# Shaping a minibinder against a Vibrio cupin domain

The target is a cupin domain-containing protein from Vibrio, and the binder is a helical protein of 94 residues. All structures and binding outcomes described here come from computation, and none has been measured.

Target sequence: MNHKFHQEKAPTQPIGETELNIGSIELADVAFLKNIDVNRLKLALNEVRIAPNGVVPLHSHNERPAIMFVVQGEITEYNSNVNEPKKHKAPSVAVEFNDVEHWWKNEGDEEVVIYSAMLV

Starting design: GEEERRERLAKEFLELLEEFMKAAEEEEEEEEEEEMEEIMEKMMKLAAQMTKEEIEAVLEEYLKKFKDKEELKKAMAQLALFYALFIIARLQQQ

Co-folded model of the target and the binder:
């Protein structure tokens, strides 16, 4: 078993990646959520742009469930629970809600654009 | 077989999603709220039999029907809200 994963394959800092909040909804303002304690919950929408060879660092969504819309390019997901990386080519949807850690890299030649909606 | 079962589950999930979105457009009535809760319960039962990839494929299929860019943007925002509710409901069933 190769033990290099901890040091060489799971980046902890972004590279060539920007994330801009472009809107949000306070869930307490959504009428049909009345039976759910949403006082501290917000649905935030972010635009994420990842340059060629750019990196979204290691993270999980165990406290920040998300739905991501890949609208341009192709991004590669690296996940320690699977043997092969998964490619997400626009147009695609990725849902995120568990404690599995992963990171993403733009291995293509085009800028990747993702709209990410998160519960925060 | 298994492929036929998966296609049936996906079709039913998509139909319920469309019903949920229609009910959500008529918000502010108690009748619509009860209908939305019932639809969500049915969707949760179907989702327990589906993989993440199958759910993603259904959500992608839902978005394909929107050809106008402005309608697509609105649909993505509505789908994001649906997904938030879906996740909250899933957590409350544990």
């Amino acid at each position: 078993m190769n033990h290099k994963f901890h040091q060489e394959k799971a980046p902890t800092q972004p590279i060539g990646e920007t994330e801009l909040n472009i809107g949000s909804i306070e869930l307490a303002d959504v009428a049909f959520l009345k039976n759910i304690d949403v006082n501290r919950l917000k649905l935030a929408l972010n635009e994420v742009r990842i340059a060629p060879n750019g990196v979204v660092p290691l993270h999980s969504h165990n406290e920040r469930p998300a739905i991501m819309f890949v609208v341009q390019g192709e991004i590669t997901e690296y996940n320690s629970n699977v043997n092969e990386p998964k490619k997400h080519k626009a147009p695609s949807v990725a849902v995120e809600f568990n404690d599995v850690e992963h990171w993403w890299k733009n291995e293509g030649d085009e800028e990747v654009v993702i709209y990410s909606a998160m519960l925060v | 077989g298994e492929e036929e079962r998966r296609e049936r589950l996906a079709k039913e999930f998509l139909e319920l999603l469309e019903e949920f979105m229609k009910a959500a457009e008529e918000e502010e009535e108690e009748e619509e709220e009860e209908e939305m809760e019932e639809i969500m319960e049915k969707m949760m039962k179907l989702a327990a039999q589906m993989t993440k990839e199958e759910i993603e494929a259904v959500l992608e299929e839902y978005l394909k029907k929107f050809k106008d860019k402005e309608e697509l943007k609105k649909a993505m925002a509505q789908l994001a809200l649906f997904y938030a509710l879906f996740i909250i409901a899933r957590l409350q069933q544990q």

The binder's fourth helix lies across a largely hydrophobic face of the target, with Met76, Leu79 and Ala80 against the target's Phe69, and Ala84 against its Leu43 and Leu119. The third helix follows the target's strand from Ser92 to Val95, hydrogen-bonding to its backbone. The second helix meets the target's loop at Phe32 and Lys34. Each round makes changes to the binder and compares the variant with the best design so far.

## Round 1

With E56Y + A84W, predicted binding is weaker. In the starting design, Glu56 on helix 3 forms a salt bridge with the target's Lys86, a charge pairing tyrosine cannot make. Tryptophan also demands far more room than Ala84 beside the target's Leu43 and Leu119. The variant has no reliable placement on the target, so both explanations are conjecture, and it is set aside.

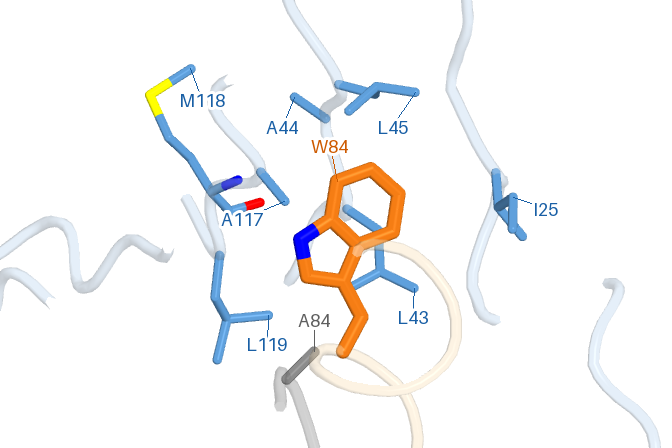
A84W near the target's Leu43, Ala117 and Leu119, with the old side chain gray, the new one orange and target residues blue. Dashes in these pictures mark polar contacts in a single prediction; a bond that most other predictions lack is treated as absent in the text.

## Round 2

M76I + Y83W + Q92M gives a poorer predicted binder. All three lie on helix 4, where Met76 touches the target's Phe69, Tyr83 its Ala66, Ile67 and Val95, and Gln92 its Ile36. Tyr83 also hydrogen-bonds to the backbone of the target's Glu96, which a larger ring lacking the hydroxyl might not do. The new complex is too uncertain to test that idea, and nothing is kept.

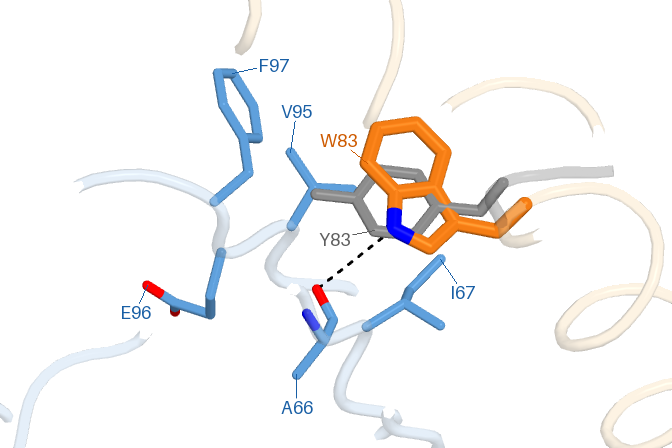
Y83W beside the target's Ile67, Val95 and Glu96.

## Round 3

The predicted effect of M36K + K52E + L81A is negative. Beforehand, the binder's Met36 rests on the target's Phe32 and Lys52 on its Val95, while Leu81 only grazes its Leu27 and Leu43. The changes add a charge, reverse another and trim a hydrophobic side chain. With no dependable binding geometry, the cause is unresolved, and the starting design stays.

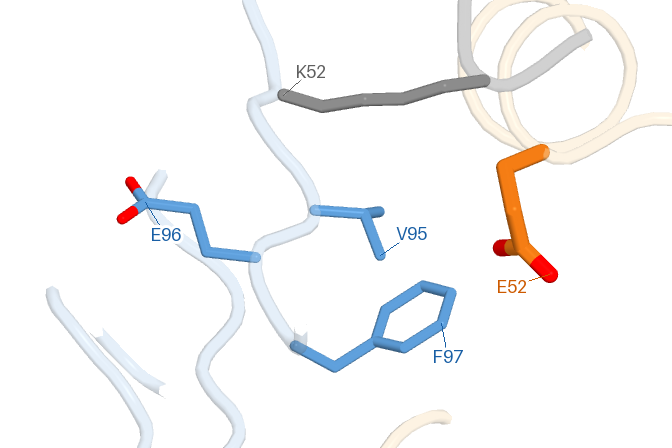
K52E near the target's Val95, Glu96 and Phe97.

## Round 4

L59M + L85A makes predicted binding stronger. On helix 3, the flexible Met59 keeps leucine's contact with the target's Val93 and also reaches its Ile67. On helix 4, Ala85 withdraws from the target's Phe32 and only brushes Leu33 and Ile36 in the same loop. The binder's Phe20 and Met44 now meet that loop, suggesting that the smaller residue lets it settle differently. Although Glu56 loses its salt bridge to the target, both changes are carried forward.

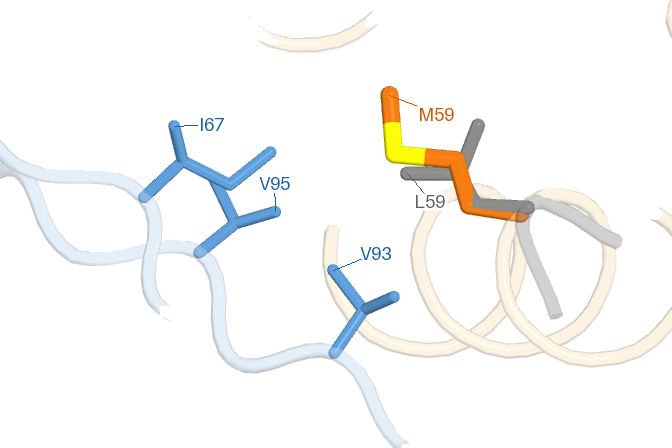
L59M among the target's Ile67, Val93 and Val95.

## Round 5

M36K + L79M yields a better predicted binder and is retained. On helix 2, Lys36 lies against the target's Phe32 as methionine did, plausibly using the hydrocarbon part of its side chain. On helix 4, Met79 takes over leucine's contact with the target's Phe69. The binder's Glu37 leaves the target's Phe32, and no new partner appears to explain the gain.

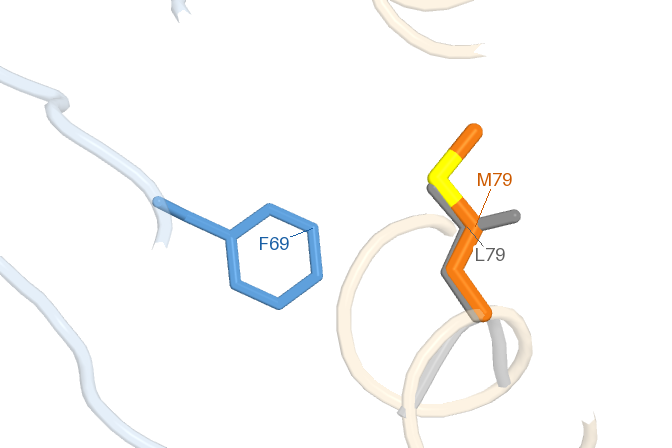
L79M against the target's Phe69.

## Round 6

Predicted binding is much weaker with F66Y + A84F. Position 66, in a binder loop, has no lasting target contact with either ring. Ala84 by now touches the target's Leu27, whereas Phe84 reaches into a hydrophobic pocket formed by the target's Leu43, Pro65 to Ile67 and Ala117 to Leu119. Elsewhere, the binder's Lys52 loses a hydrogen bond to the backbone of the target's Val95, and Ile88 trades the target's Val38 for Ile36. These shifts hardly account for so large a drop, and the pair is discarded.

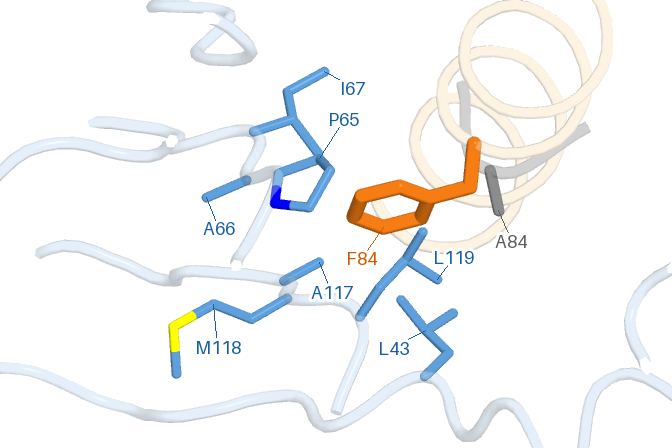
A84F among the target's Leu43, Pro65, Ile67 and Leu119.

## Round 7

For L72M + A84F + F86M, the predicted effect is strongly negative. Of these helix 4 residues, only Ala84 has a steady partner beforehand, the target's Leu27. Replacing Leu72 and Phe86 could disturb the binder's own packing, but the model cannot place the variant with confidence. The round 5 design remains the best so far.

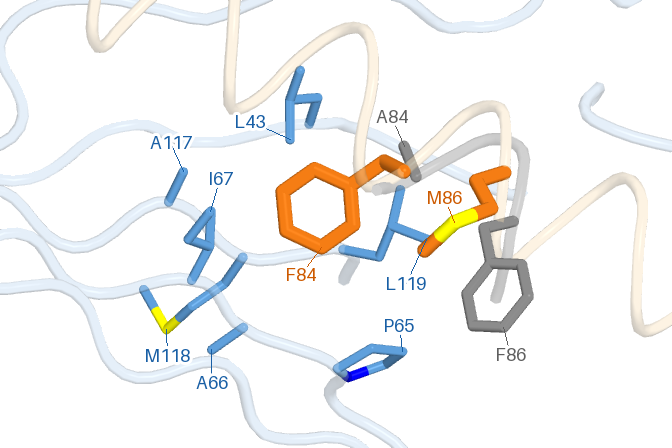
A84F and F86M, with the target's Leu43, Pro65, Ile67 and Leu119.

## Round 8

K36R + M59K + R90L produces a far poorer predicted binder, which is dropped. The original Lys36 and Arg90 lie against the target's Phe32 and Phe97, respectively. Met59 sits against the target's Ile67 and Val93, where lysine would bring a charge into hydrophobic surroundings. That is a plausible cost, although the changes come together and the resulting arrangement is uncertain.

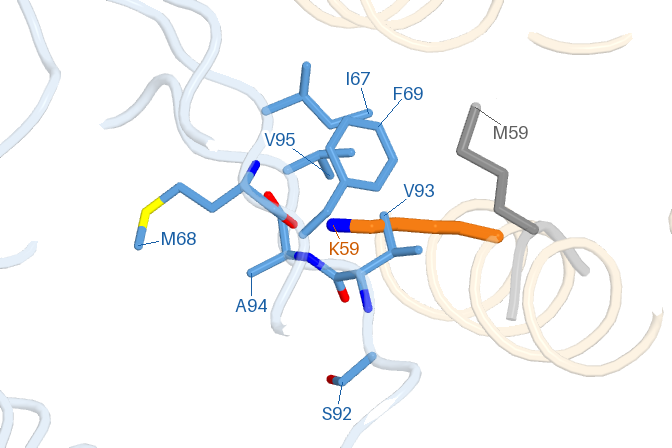
M59K, laid onto the earlier design's pose, near the target's Ile67, Phe69 and Val93.

## Round 9

With E60A + A84F, predicted binding is about the same. Phe84 again fills the pocket around the target's Leu43, Ile67 and Leu119. On helix 3, Ala60 still touches the target's Ser92 but gives up glutamate's contact and backbone hydrogen bond with its Val93. The binder's Leu72 and Lys73 gain contacts, while Met59, Met76 and Tyr83 each lose a partner. Gains and losses may offset one another, and neither change is adopted here.

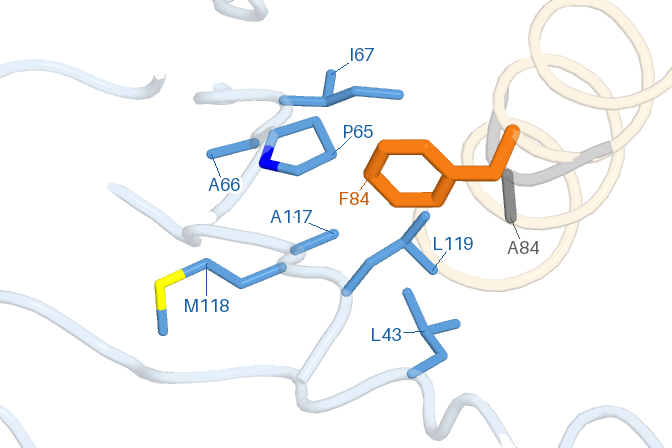
A84F with the target's Leu43, Ile67, Ala117 and Leu119.

## Round 10

The predicted effect of E60A + M76I + I87L is positive. Ala60 again keeps only the target's Ser92. On helix 4, the branched Ile76 holds the target's Phe69 and exchanges its Val71 for the aromatic Tyr115. Leu87 moves from the target's Pro65, Phe97 and Leu119 to its Val95. The binder's Glu37 gains a salt bridge with the target's Lys34, although Met40, Lys52 and Met59 lose contacts. The gain may reflect this overall resettling, and all three changes stay.

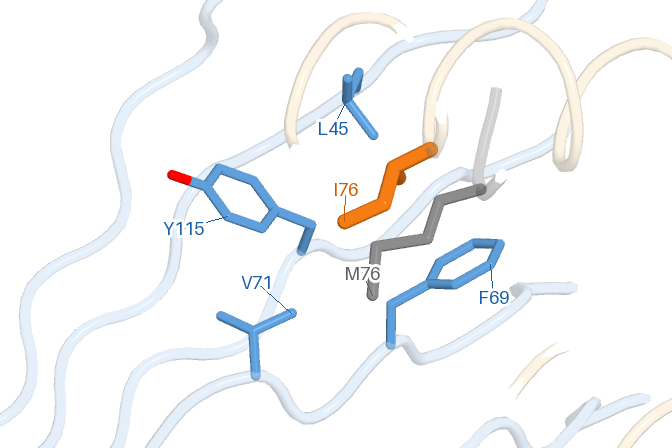
M76I near the target's Phe69, Val71 and Tyr115.

## Round 11

E56Q + K73R + Q92H leaves predicted binding weaker. Gln56 preserves the hydrogen bond to the backbone of the target's Val95, and Arg73 touches the target's Tyr115 as lysine did. At the end of helix 4, however, His92 loses glutamine's hydrogen bond to the backbone of the target's Asp37. The binder's Ala80 and Ile88 also part from the target's Phe69 and Leu119, respectively, suggesting a looser helix. The variant is not kept.

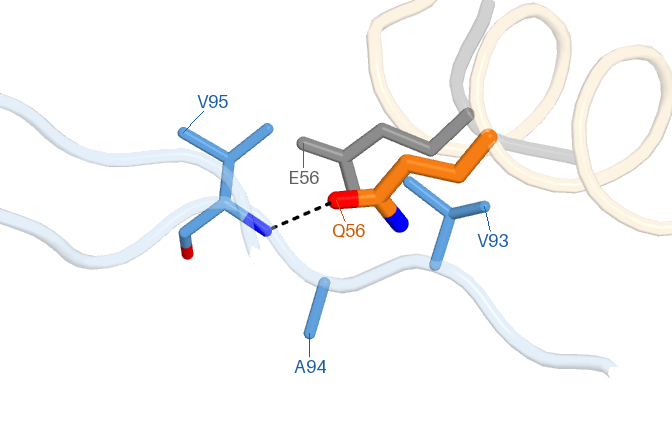
E56Q along the target's Val93, Ala94 and Val95.

## Round 12

With M59V + A60F + K73V, the design is a much poorer predicted binder. Valine has less reach than Met59 toward the target's Val93 or Lys73 toward its Tyr115, and it is less suited to helices. Phenylalanine may also crowd the spot where Ala60 meets the target's Ser92. No trustworthy complex emerges to separate these possibilities, and the round 10 design stands.

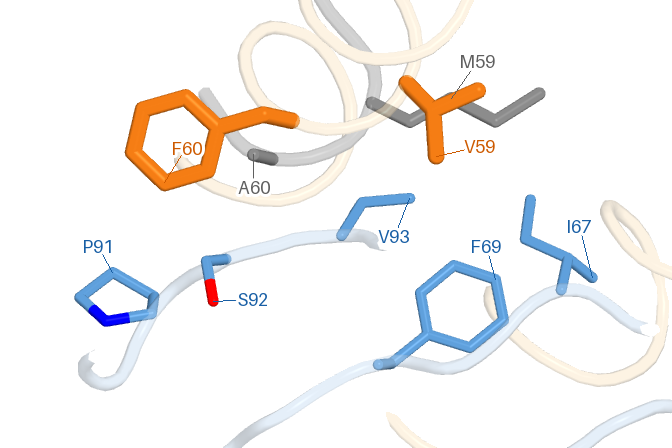
A60F and M59V near the target's Phe69, Pro91, Ser92 and Val93.

## Round 13

K73M + A85L + A89G has a strongly negative predicted effect. Met73 maintains the contact with the target's Tyr115. Leu85 touches the target's Phe32 as well as Leu33, but the binder's Phe20 loses that ring and Glu37 loses its salt bridge with the target's Lys34. Echoing round 4, bulk at position 85 may compete with other contacts to this loop. Gly89 gives up alanine's faint touch on the target's Ile36 and could also destabilize helix 4. None is retained.

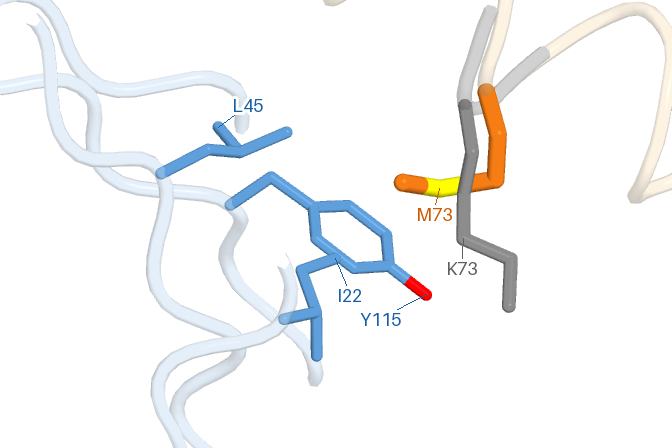
K73M near the target's Ile22, Leu45 and Tyr115.

## Round 14

K73L + A84F + I88L gives stronger predicted binding, and all three helix 4 changes are kept. Leu73 adds the target's Ile22 to the existing Tyr115 contact, a suitable setting for a nonpolar residue. Phe84 fills the pocket where alanine touched only the target's Leu119. Leu88 keeps the target's Val38 and Leu41 but releases Leu119, perhaps accommodating the ring a helical turn away. The binder's Lys69 also gains a salt bridge with the target's Glu47. Since Phe84 makes the same contacts in rounds 6 and 9, its value appears to depend on the accompanying residues.

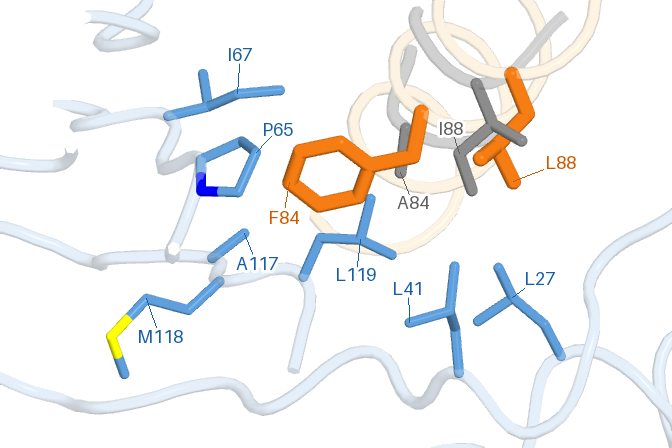
A84F and I88L among the target's Leu41, Pro65, Ile67 and Leu119.

## Round 15

The predicted effect of L46V + D68N + L72M is roughly neutral. Position 46 on helix 2 and position 68 in a loop have no persistent target contact before or after. Met72 keeps leucine's contact with the target's Val71 and extends to its Tyr115, without evident benefit. The round 14 design remains the best so far.

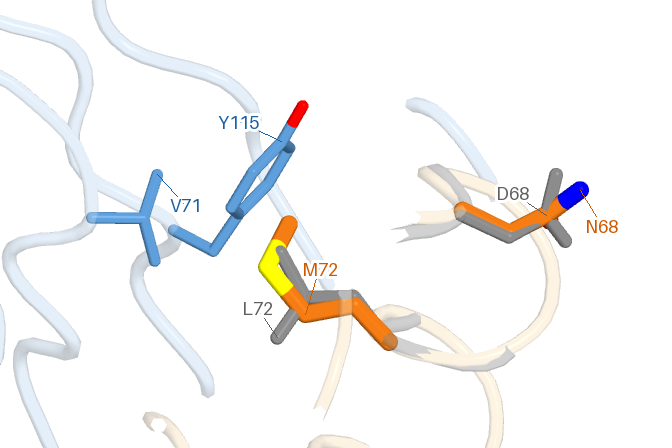
L72M and D68N, with the target's Val71 and Tyr115.

## Round 16

M59L + L72A + L73K results in a poorer predicted binder and is set aside. Leu59 still meets the target's Val93, but the short Ala72 no longer reaches its Val71. Lys73 keeps the target's Ile22 and Tyr115 while bringing a charge near them. The binder's Lys69 swaps its salt bridge with the target's Glu47 for a hydrogen bond to the target's Gln72, and Met40 leaves the target's Leu33. Thinner hydrophobic contact and the lost charge pair may both contribute.

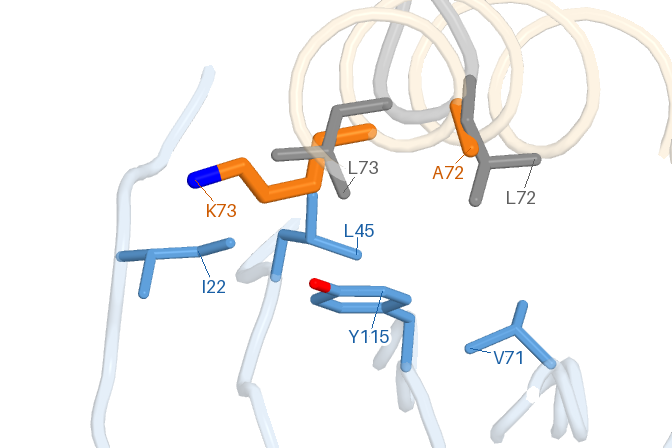
L73K and L72A near the target's Ile22, Val71 and Tyr115.

## Round 17

With F13L + A24M + A77I, predicted binding is stronger. On helix 1, position 13 stays clear of the target, while Met24 reaches the target's Phe32, which alanine did not. On helix 4, Ile77 rests against the target's Leu45, where alanine only skimmed its Leu43. Both larger side chains plausibly fill unused hydrophobic space, although the binder's Leu81 loses the target's Val30 and Phe32. All three changes are kept.

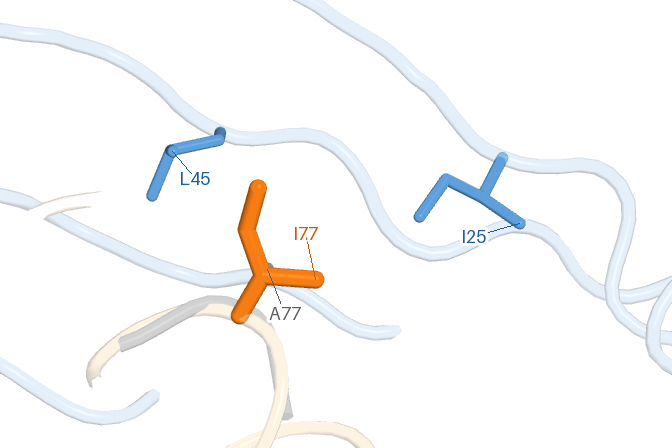
A77I beside the target's Ile25 and Leu45.

## What the target asks of a binder

The round 17 design is the best overall, with a confidently modelled interface and far stronger predicted binding than the starting design.

Final design: GEEERRERLAKELLELLEEFMKAMEEEEEEEEEEEKEEIMEKMMKLAAQMTKEEIEAVMAEYLKKFKDKEELLKAIIQMALFYFAFLLARLQQQ

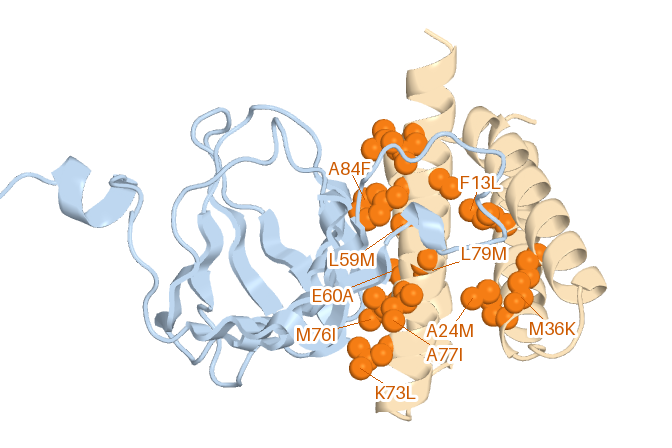
The whole final complex, with the target pale blue, the binder pale orange and side chains that differ from the start as orange spheres.

The predictions favor a continuous hydrophobic face on helix 4, though no round isolates a single change. The binder's Leu72, Leu73, Ile76, Ile77 and Met79 cover the target's Ile22, Leu45, Phe69, Val71 and Tyr115. Further along, Tyr83 and Leu87 flank Phe84, which fills the pocket at the target's Leu43, Ile67 and Leu119. That ring is favored in the company of Leu73 and Leu88.

On helix 3, the favored residues are a flexible, nonpolar methionine at position 59 and a small alanine at 60. Around the target's Phe32, the preferred arrangement is the binder's Phe20, Met24, Lys36 and Met40, with position 85 kept small. Polar residues secure the margins: the binder's Glu37 and Lys69 pair with the target's Lys34 and Glu47, and its Glu56 and Gln92 hydrogen-bond to the target's backbone.

The predictions disfavor combinations that put a charged or short side chain at binder position 59, add bulk at 60 or 85, introduce tryptophan at 83 or 84, shorten Leu72, or place glycine in helix 4. Extra contact at one position is best judged together with what it displaces across the rest of the interface.